# Trying side-chain replacements in a nanobody against a Bacteroidales nucleotidyltransferase domain protein

The target, a nucleotidyltransferase domain-containing protein from Bacteroidales: MDRRTLTRDEALELVRKYKRVISARFDVEPKVMMFGSYSKGYANPDSDIDVAVIVPTYGDSKFEISKKLWRDVREVSFLIEPVLMAEDRQSPLYHDVMRTGVAV

The starting binder, a nanobody: QVQLVETGGGLVQAGGSLRLSCAASGSTSSIRRTGWFRQAPGKEREFVATIVWIFGLTYYADSVKGRFTISRDNGKNMVYLQMHSLKPEDTAIYYCAARSVDPSVTFRRTKYWGQGTQVTVSS

Co-folded model of the target and the binder:
Amino acid sequence: MDRRTLTRDEALELVRKYKRVISARFDVEPKVMMFGSYSKGYANPDSDIDVAVIVPTYGDSKFEISKKLWRDVREVSFLIEPVLMAEDRQSPLYHDVMRTGVAV
Amino acid sequence: QVQLVETGGGLVQAGGSLRLSCAASGSTSSIRRTGWFRQAPGKEREFVATIVWIFGLTYYADSVKGRFTISRDNGKNMVYLQMHSLKPEDTAIYYCAARSVDPSVTFRRTKYWGQGTQVTVSS
């Protein structure tokens, strides 16, 4: 029962599926970007698929939205690690994601 | 810097039970999830189970679902793998892994590994 590194395209297909699953939770479709090792080309079989879910704002609801995003991982792949971000609260990670991530 | 130490491995007869523990130390406040992986001789390391720390959400490989339970001790940096209905195919070195954000490298999310604990299931 061998496990191999997904190709970048295989990881992107999982991220596209994840975007479809989570979009039902939002009135406005969020921006979804793959980042981390799969985006930057150093993924290995142990790598998670880092996924930024970017909304204009989450207000006071960051915890509750994040929990639902993690619950939705079950519908796609345990490899996915979602990170909720907001355009009104830009962080150094947000800027790295925007510079080096891949939009789906 | 996160250090992970696995304990609880050993020899057990098929059908038996065993509980593995993973103790995390160091910069543990940045750990987001902990998982168990295993590697049998001559095979690639494979995913077993993971738990998301803040939410307590759990995920399992199909091969262990219904037989293994991952859990976390609230208030401690301990993660457990309770194994039931063990089969010879479960024989492997079991590794604990943690995914965290390294505060000194804000753009890189780091995975830390323990040294492993041997589980041997005899027929």
């Amino acid at each position: 029962m061998d496990r191999r590194t997904l190709t970048r395209d295989e990881a992107l297909e999982l991220v596209r599926k994840y975007k479809r699953v989570i979009s039902a939770r939002f009135d406005v479709e969020p921006k979804v970007m793959m980042f981390g090792s799969y985006s930057k080309g150093y993924a290995n079989p142990d790598s998670d698929i880092d996924v930024a879910v970017i909304v204009p704002t989450y207000g006071d609801s960051k915890f509750e939205i994040s929990k639902k995003l993690w619950r939705d991982v079950r519908e796609v792949s345990f490899l996915i690690e979602p990170v909720l971000m907001a355009e009104d609260r830009q962080s150094p990670l947000y800027h790295d994601v925007m510079r080096t991530g891949v939009a789906v | 810097q996160v250090q992970l130490v696995e304990t609880g491995g050993g020899l057990v007869q098929a059908g038996g039970s065993l509980r593995l523990s993973c103790a995390a130390s160091g910069s543990t406040s940045s750990i987001r999830r902990t998982g168990w992986f295993r590697q049998a001789p001559g095979k690639e390391r494979e995913f077993v189970a993971t738990i998301v720390w803040i939410f307590g959400l759990t995920y399992y490989a199909d091969s262990v679902k219904g037989r293994f339970t991952i859990s976390r001790d609230n208030g401690k940096n301990m993660v457990y793998l309770q194994m039931h209905s063990l089969k010879p195919e479960d024989t492997a070195i079991y590794y604990c892994a943690a995914r965290s954000v390294d505060p000194s490298v804000t753009f890189r999310r780091t995975k830390y590994w323990g040294q492993g604990t041997q589980v041997t299931v005899s027929s």

Residues are numbered sequentially along each chain, without an antibody numbering scheme. All structures and binding changes described here were computed, not measured.

The site had two kinds of surface. A target helix presented F63, S66, K67, W70 and R71 to the binder's CDR2 loop. Nearby, the target's acidic D46, D48, D50 and E81 faced arginines and a lysine, mostly from CDR1 and CDR3. CDR3 also reached the target's P92 and L93, while the binder's framework residue F47 rested on target F78.

## Trial 1: R33F, Y59S and F107S

In CDR1, the binder's R33 formed a salt bridge with target D48, lay against W70 and hydrogen-bonded to the backbone of F78. Y59 in CDR2 bonded to the W70 backbone and touched V73 and R74, while F107 in CDR3 covered P92, L93 and D96.

Applied to this binder, the three replacements were predicted to be highly detrimental to binding. No reliable bound structure emerged, so the damage could not be traced to one position. The starting design remained the running best.

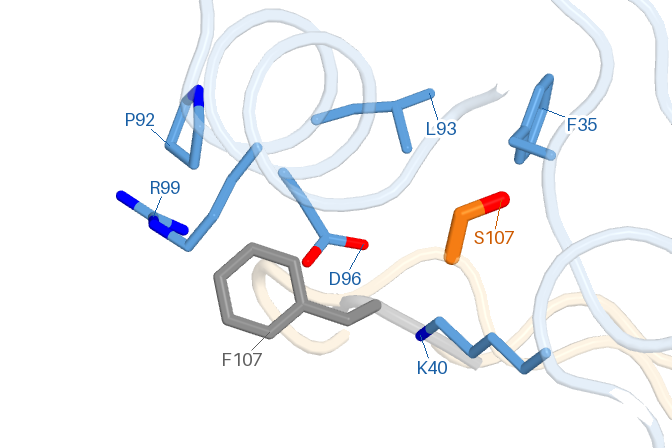
F107S near target P92, L93 and D96, with the old side chain in gray, the new one in orange and target residues in blue. Each close-up shows one of several predicted models, with close polar atoms joined by dashes; the text counts only contacts that most of the models share.

## Trial 2: F55V, R99K and F107G

The binder's F55, in CDR2, spread across target F63, S66, K67 and W70. R99, in CDR3, formed salt bridges with D48, D50 and E81, and F107 lay on P92, L93 and D96.

This combination registered as a probable no-op for predicted affinity and was not kept. V55 touched only K67, K99 bridged only to D50, and G107 hardly reached the target. However, the binder's R32 settled against target W70 and V83, which may have offset those losses.

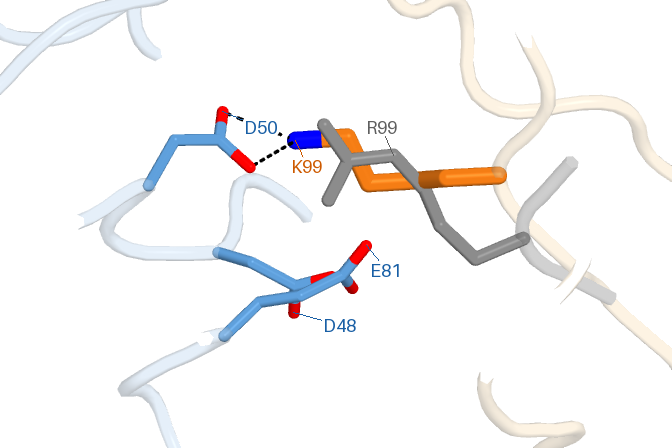
R99K beside target D48, D50 and E81.

## Trial 3: R99F

This trial changed only the binder's R99, which lay among the target's D48, D50 and E81 and paired with all three.

The takeaway was that predicted binding deteriorated, so the starting design stayed. F99 merely grazed D48, and the binder's K111 also lost its salt bridge to that residue. An uncharged ring cannot balance a cluster of carboxylates, which probably explains the loss.

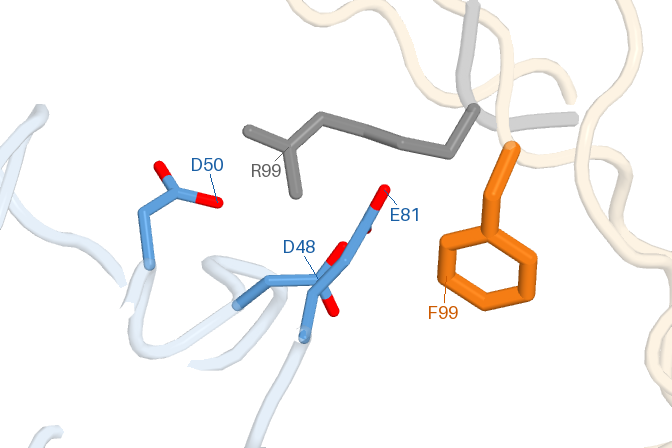
R99F beside target D48, D50 and E81.

## Trial 4: L57I

The binder's L57, in CDR2, rested against W70 and R71 on the target helix.

In the model, the L57I variant was a better binder than the running best, and it took that place. I57 touched the same two residues, and the binder's K111 added a contact with target D46. Isoleucine branches closer to the backbone and may fit the helix more snugly, although the contacts alone did not explain the gain.

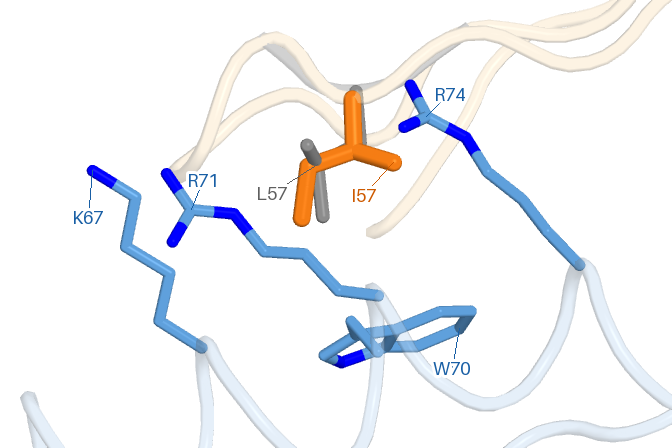
L57I near target K67, W70, R71 and R74.

## Trial 5: V105K

The binder's V105, in CDR3, had no lasting contact with the target.

With V105K adopted, the target would be held about equally tightly, according to the prediction. The lysine found no steady partner either, so its charge apparently had little to act on. The running best kept its valine.

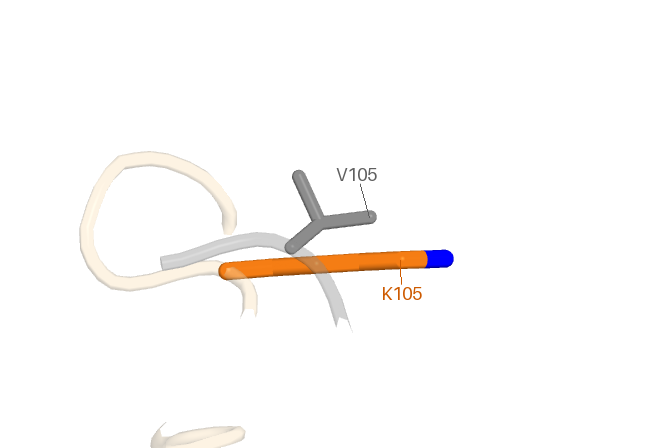
V105K, with no target residue close enough to be drawn.

## Trial 6: R33K and K111P

The binder's R33 engaged target D48, W70 and the F78 backbone. K111, in CDR3, formed a salt bridge with D48 and both touched D46 and bonded to its backbone.

Together, these replacements were predicted to be detrimental to binding and were dropped. K33 paired with D48 and E81 but lost W70 and F78, while P111 made no stable contact. Lysine lacks arginine's flat, multiply hydrogen-bonding tip, and proline has neither a charge nor a backbone NH, so either could have contributed.

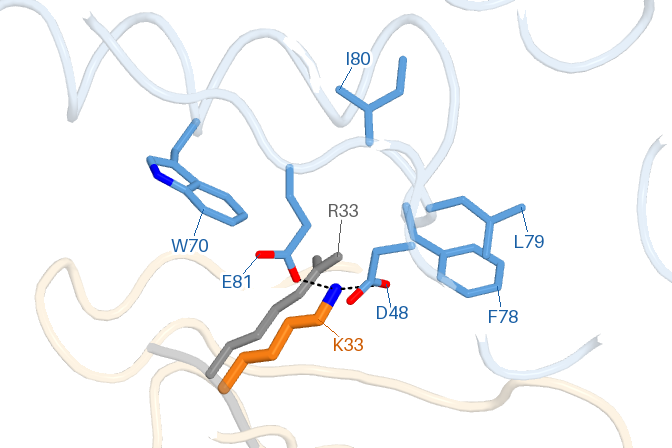
R33K among target D48, W70, F78 and E81.

## Trial 7: R33K, R99K and R109G

Three binder arginines changed here. R33 reached target D48, W70 and F78, R99 bridged to D48, D50 and E81, and R109 in CDR3 bridged to D50 and E81.

The prediction flagged a possible affinity loss, and the set was not kept. K99 preserved all three salt bridges. K33 again paired with D48 and E81 while giving up W70 and F78, and G109 lost touch with the target. Positions 33 and 109 were therefore the likelier causes, though neither was isolated.

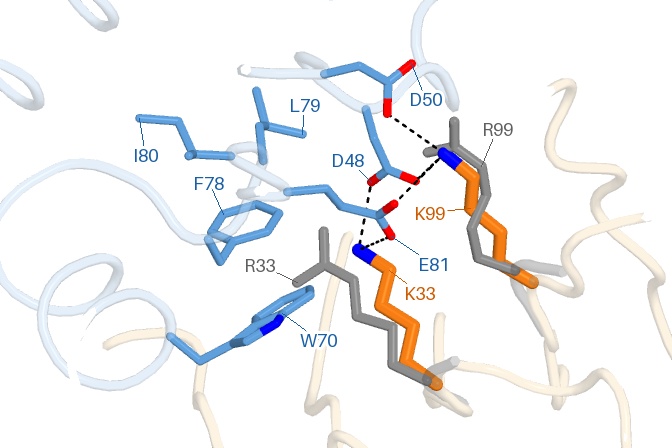
R33K and R99K near target D48, D50, W70, F78 and E81.

## Trial 8: R33I, V52I and F107L

The binder's V52, in CDR2, shared target W70 with R33, which also held D48 and the F78 backbone. F107 lay on P92, L93 and D96.

Here, predicted binding deteriorated sharply, leaving the running best unchanged. I33 and I52 both touched W70, but the polar bonds from position 33 were gone and L107 had no consistent contact. The binder's R99 also lost its bridge to D50. Weaker pairing with the acidic patch was a plausible cause, but the three replacements could not be separated.

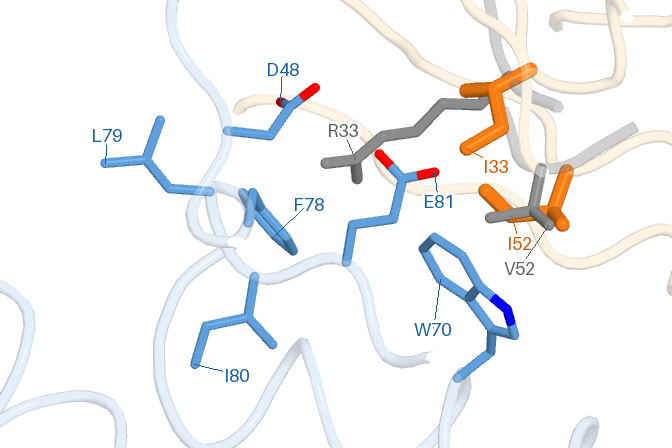
R33I and V52I near target D48, W70 and F78.

## Trial 9: S30G, I57L and P103I

Neither the binder's S30 in CDR1 nor its P103 in CDR3 touched the target consistently. I57, which lay against target W70 and R71, went back to leucine.

This variant was modelled as a far worse binder than the running best and was discarded. L57 kept the same partners and the other two positions gained none, so contacts did not account for the drop. Undoing L57I probably cost something, and removing a rigid proline may have loosened CDR3.

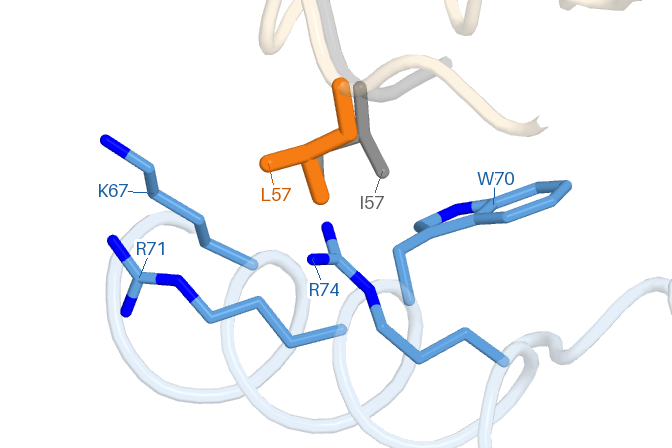
I57L near target K67, W70, R71 and R74.

## Trial 10: S30G, S100A and F107G

The binder's S30 and S100, the latter in CDR3, had no steady target partners. F107 still covered target P92, L93 and D96.

With these replacements, the target was expected to be held more tightly, and all three entered the running best. G30 and A100 made no lasting contacts, and G107 only brushed L93 and D96. The binder's neighboring T106 now lay against those two residues, and R33 gained a salt bridge to E81. The loops may have settled more favorably, but no single replacement could be credited.

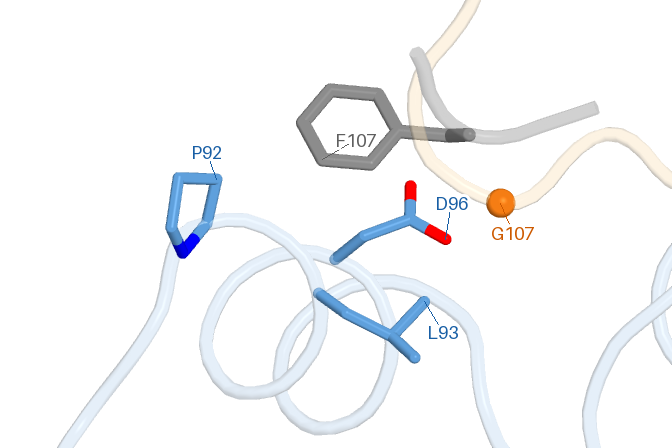
F107G near target P92, L93 and D96.

## Trial 11: F55H, I57A and T106V

In the new running best, the binder's F55 covered target F63, S66, K67 and W70, and I57 touched K67, W70 and R71. T106 rested on P92, L93 and D96.

Applied together, the replacements were predicted to be very detrimental to binding and were rejected. H55 gained a hydrogen bond to S66 but lost W70, and A57 no longer reached the target. V106 kept its predecessor's contacts, suggesting that the cost came mainly from thinner hydrophobic coverage of the helix.

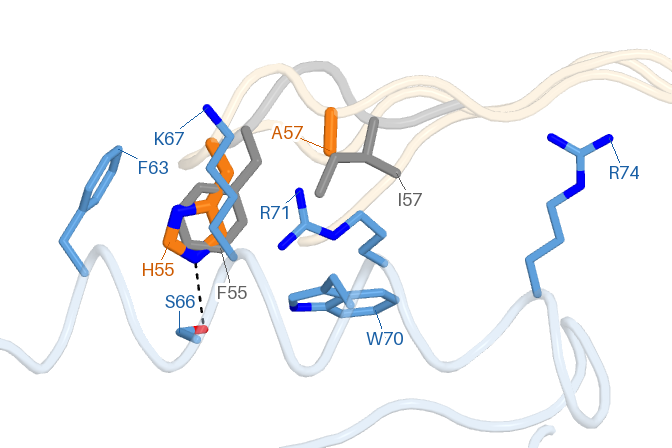
F55H and I57A near target F63, S66, K67, W70 and R71.

## Trial 12: K111N

The binder's K111 made a hydrogen bond to the backbone of target D46 and a salt bridge to D48.

K111N was flagged for a possible loss of predicted affinity, so lysine stayed. Asparagine kept the backbone bond but could not form the salt bridge, and the binder's R33 and R99 each lost a contact with E81. Positive charge appeared to matter here beyond hydrogen bonding alone.

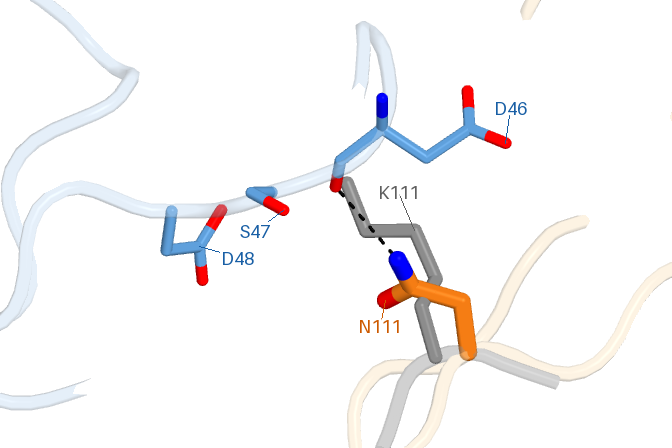
K111N beside target D46, S47 and D48.

## Trial 13: F55K

This replacement affected only the binder's F55, whose ring lay across target F63, S66, K67 and W70.

The takeaway was a steep fall in predicted binding, and phenylalanine was retained. K55 touched only F63, and the binder's I57 came away from W70 and R71. Lysine probably suited this spot poorly because it brought a positive charge to a greasy surface beside the target's own K67.

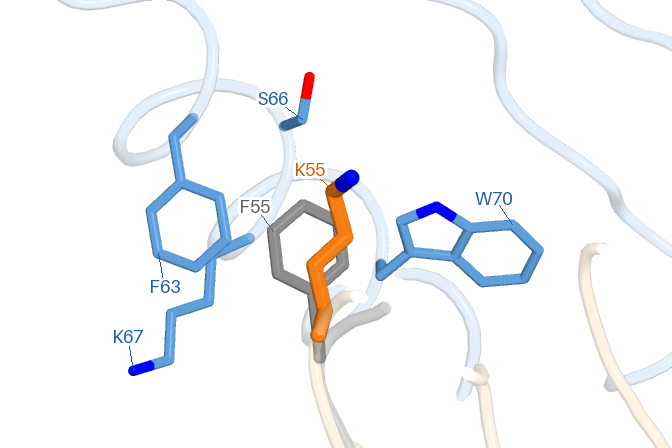
F55K near target F63, S66, K67 and W70.

## Trial 14: R32E and F55L

The binder's R32, in CDR1, only skimmed target E81, while F55 spanned F63, S66, K67 and W70.

The resulting variant was predicted to be a much worse binder than the running best and was set aside. E32 placed a negative charge close to E81. L55 kept all its partners except S66, but the binder's I54 lost F63. Charge repulsion and looser packing could each have contributed.

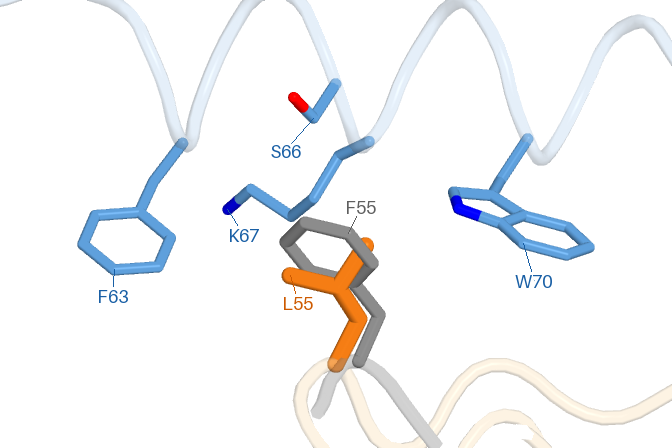
F55L near target F63, S66, K67 and W70.

## Trial 15: F55Q and K111Y

The binder's F55 sat on the target helix at F63, S66, K67 and W70, and K111 held D48 and the D46 backbone.

Had this pair been adopted, the target would have been held far more weakly, the model indicated. Q55 kept all four partners and added a hydrogen bond to W70, while Y111 touched D46 and hydrogen-bonded to D48. These bonds apparently could not make up for a lost hydrophobic ring, a lost salt bridge, or both. The running best stood.

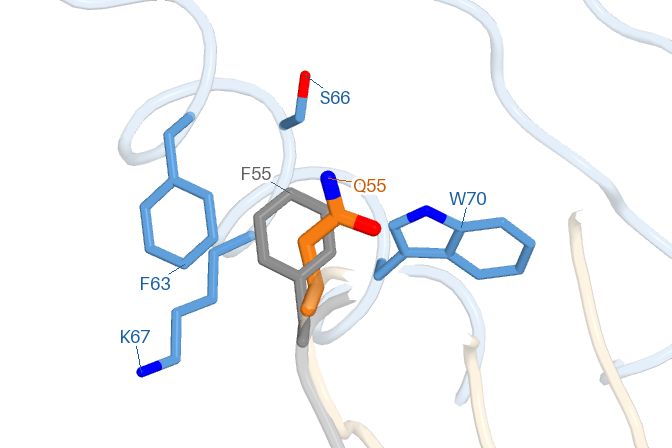
F55Q near target F63, S66, K67 and W70.

## Trial 16: R32I and V105K

The binder's R32 made only glancing contact with target E81, and V105 had no regular partner.

Applied to this binder, the pair was predicted to be beneficial for binding, and both replacements joined the running best. I32 nestled against W70 and E81, whereas K105 just brushed P92. Since V105K alone had been neutral in an earlier design, the new hydrophobic contact at position 32 was the likelier source of the gain.

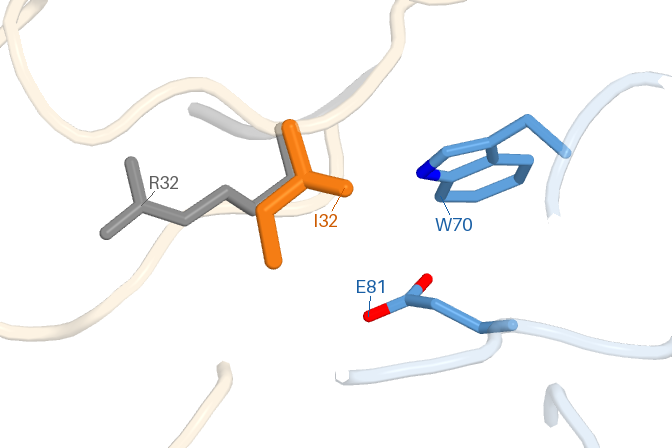
R32I beside target W70 and E81.

## Trial 17: V52H

The binder's V52 leaned against the target's W70.

V52H came out as a probable no-op for predicted affinity, and valine stayed. H52 kept that contact and added a hydrogen bond to W70. However, the binder's Y59 lost its packing against W70 and R33 lost its bridge to E81, so gains and losses may have cancelled.

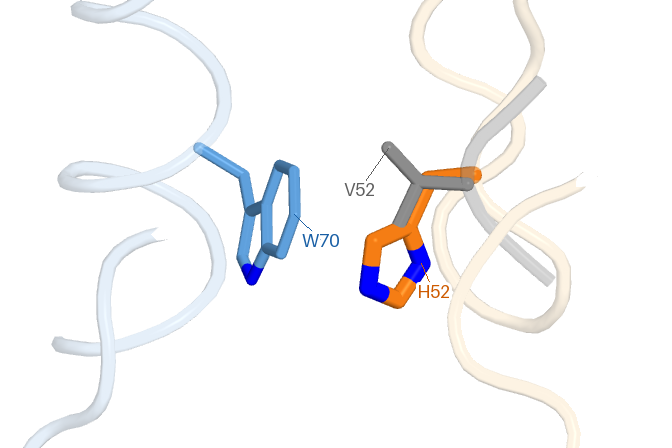
V52H beside target W70.

## The resulting design

The best design overall came from trial 16 and carried S30G, R32I, L57I, S100A, V105K and F107G. It was predicted to bind far better than the starting design, with a confidently modelled interface.

Its sequence: QVQLVETGGGLVQAGGSLRLSCAASGSTSGIIRTGWFRQAPGKEREFVATIVWIFGITYYADSVKGRFTISRDNGKNMVYLQMHSLKPEDTAIYYCAARAVDPSKTGRRTKYWGQGTQVTVSS

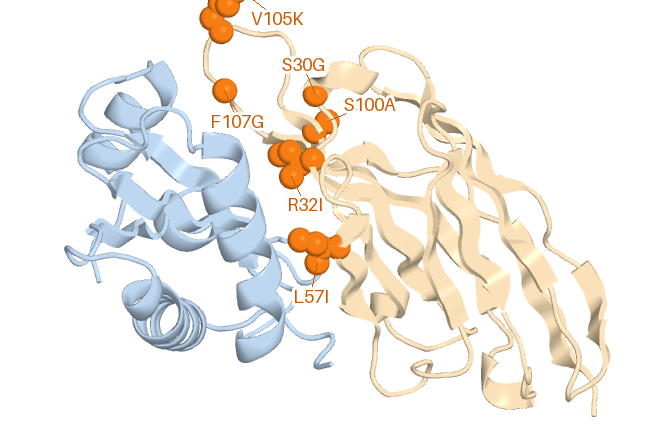
The whole final complex, with the target in pale blue, the binder in pale orange and side chains that differ from the start as orange spheres.

## What this target wants from a binder

The predictions favor hydrophobic coverage of the target helix around W70 and F63, supplied by the binder's I32, V52, I54, F55, I57 and Y59. Isoleucine was preferred over leucine at 57, and histidine was tolerated at 52. Phenylalanine was the safest choice at 55, although valine passed in one combination where other contacts shifted.

They also favor positive charge against the target's D46, D48, D50 and E81, supplied by the binder's R33, R45, R99, R109 and K111. Removing the charge at 99 or 111 alone weakened predicted binding. Every design lacking R33 also fared worse, though each carried other replacements. By contrast, the large ring at binder position 107 was dispensable.

The predictions argue against lysine at binder position 55 and, less directly, against polar residues there, alanine at 57 and an acid at 32 beside the target's E81. An added hydrogen bond did not improve a design when it came at the expense of packing or a salt bridge.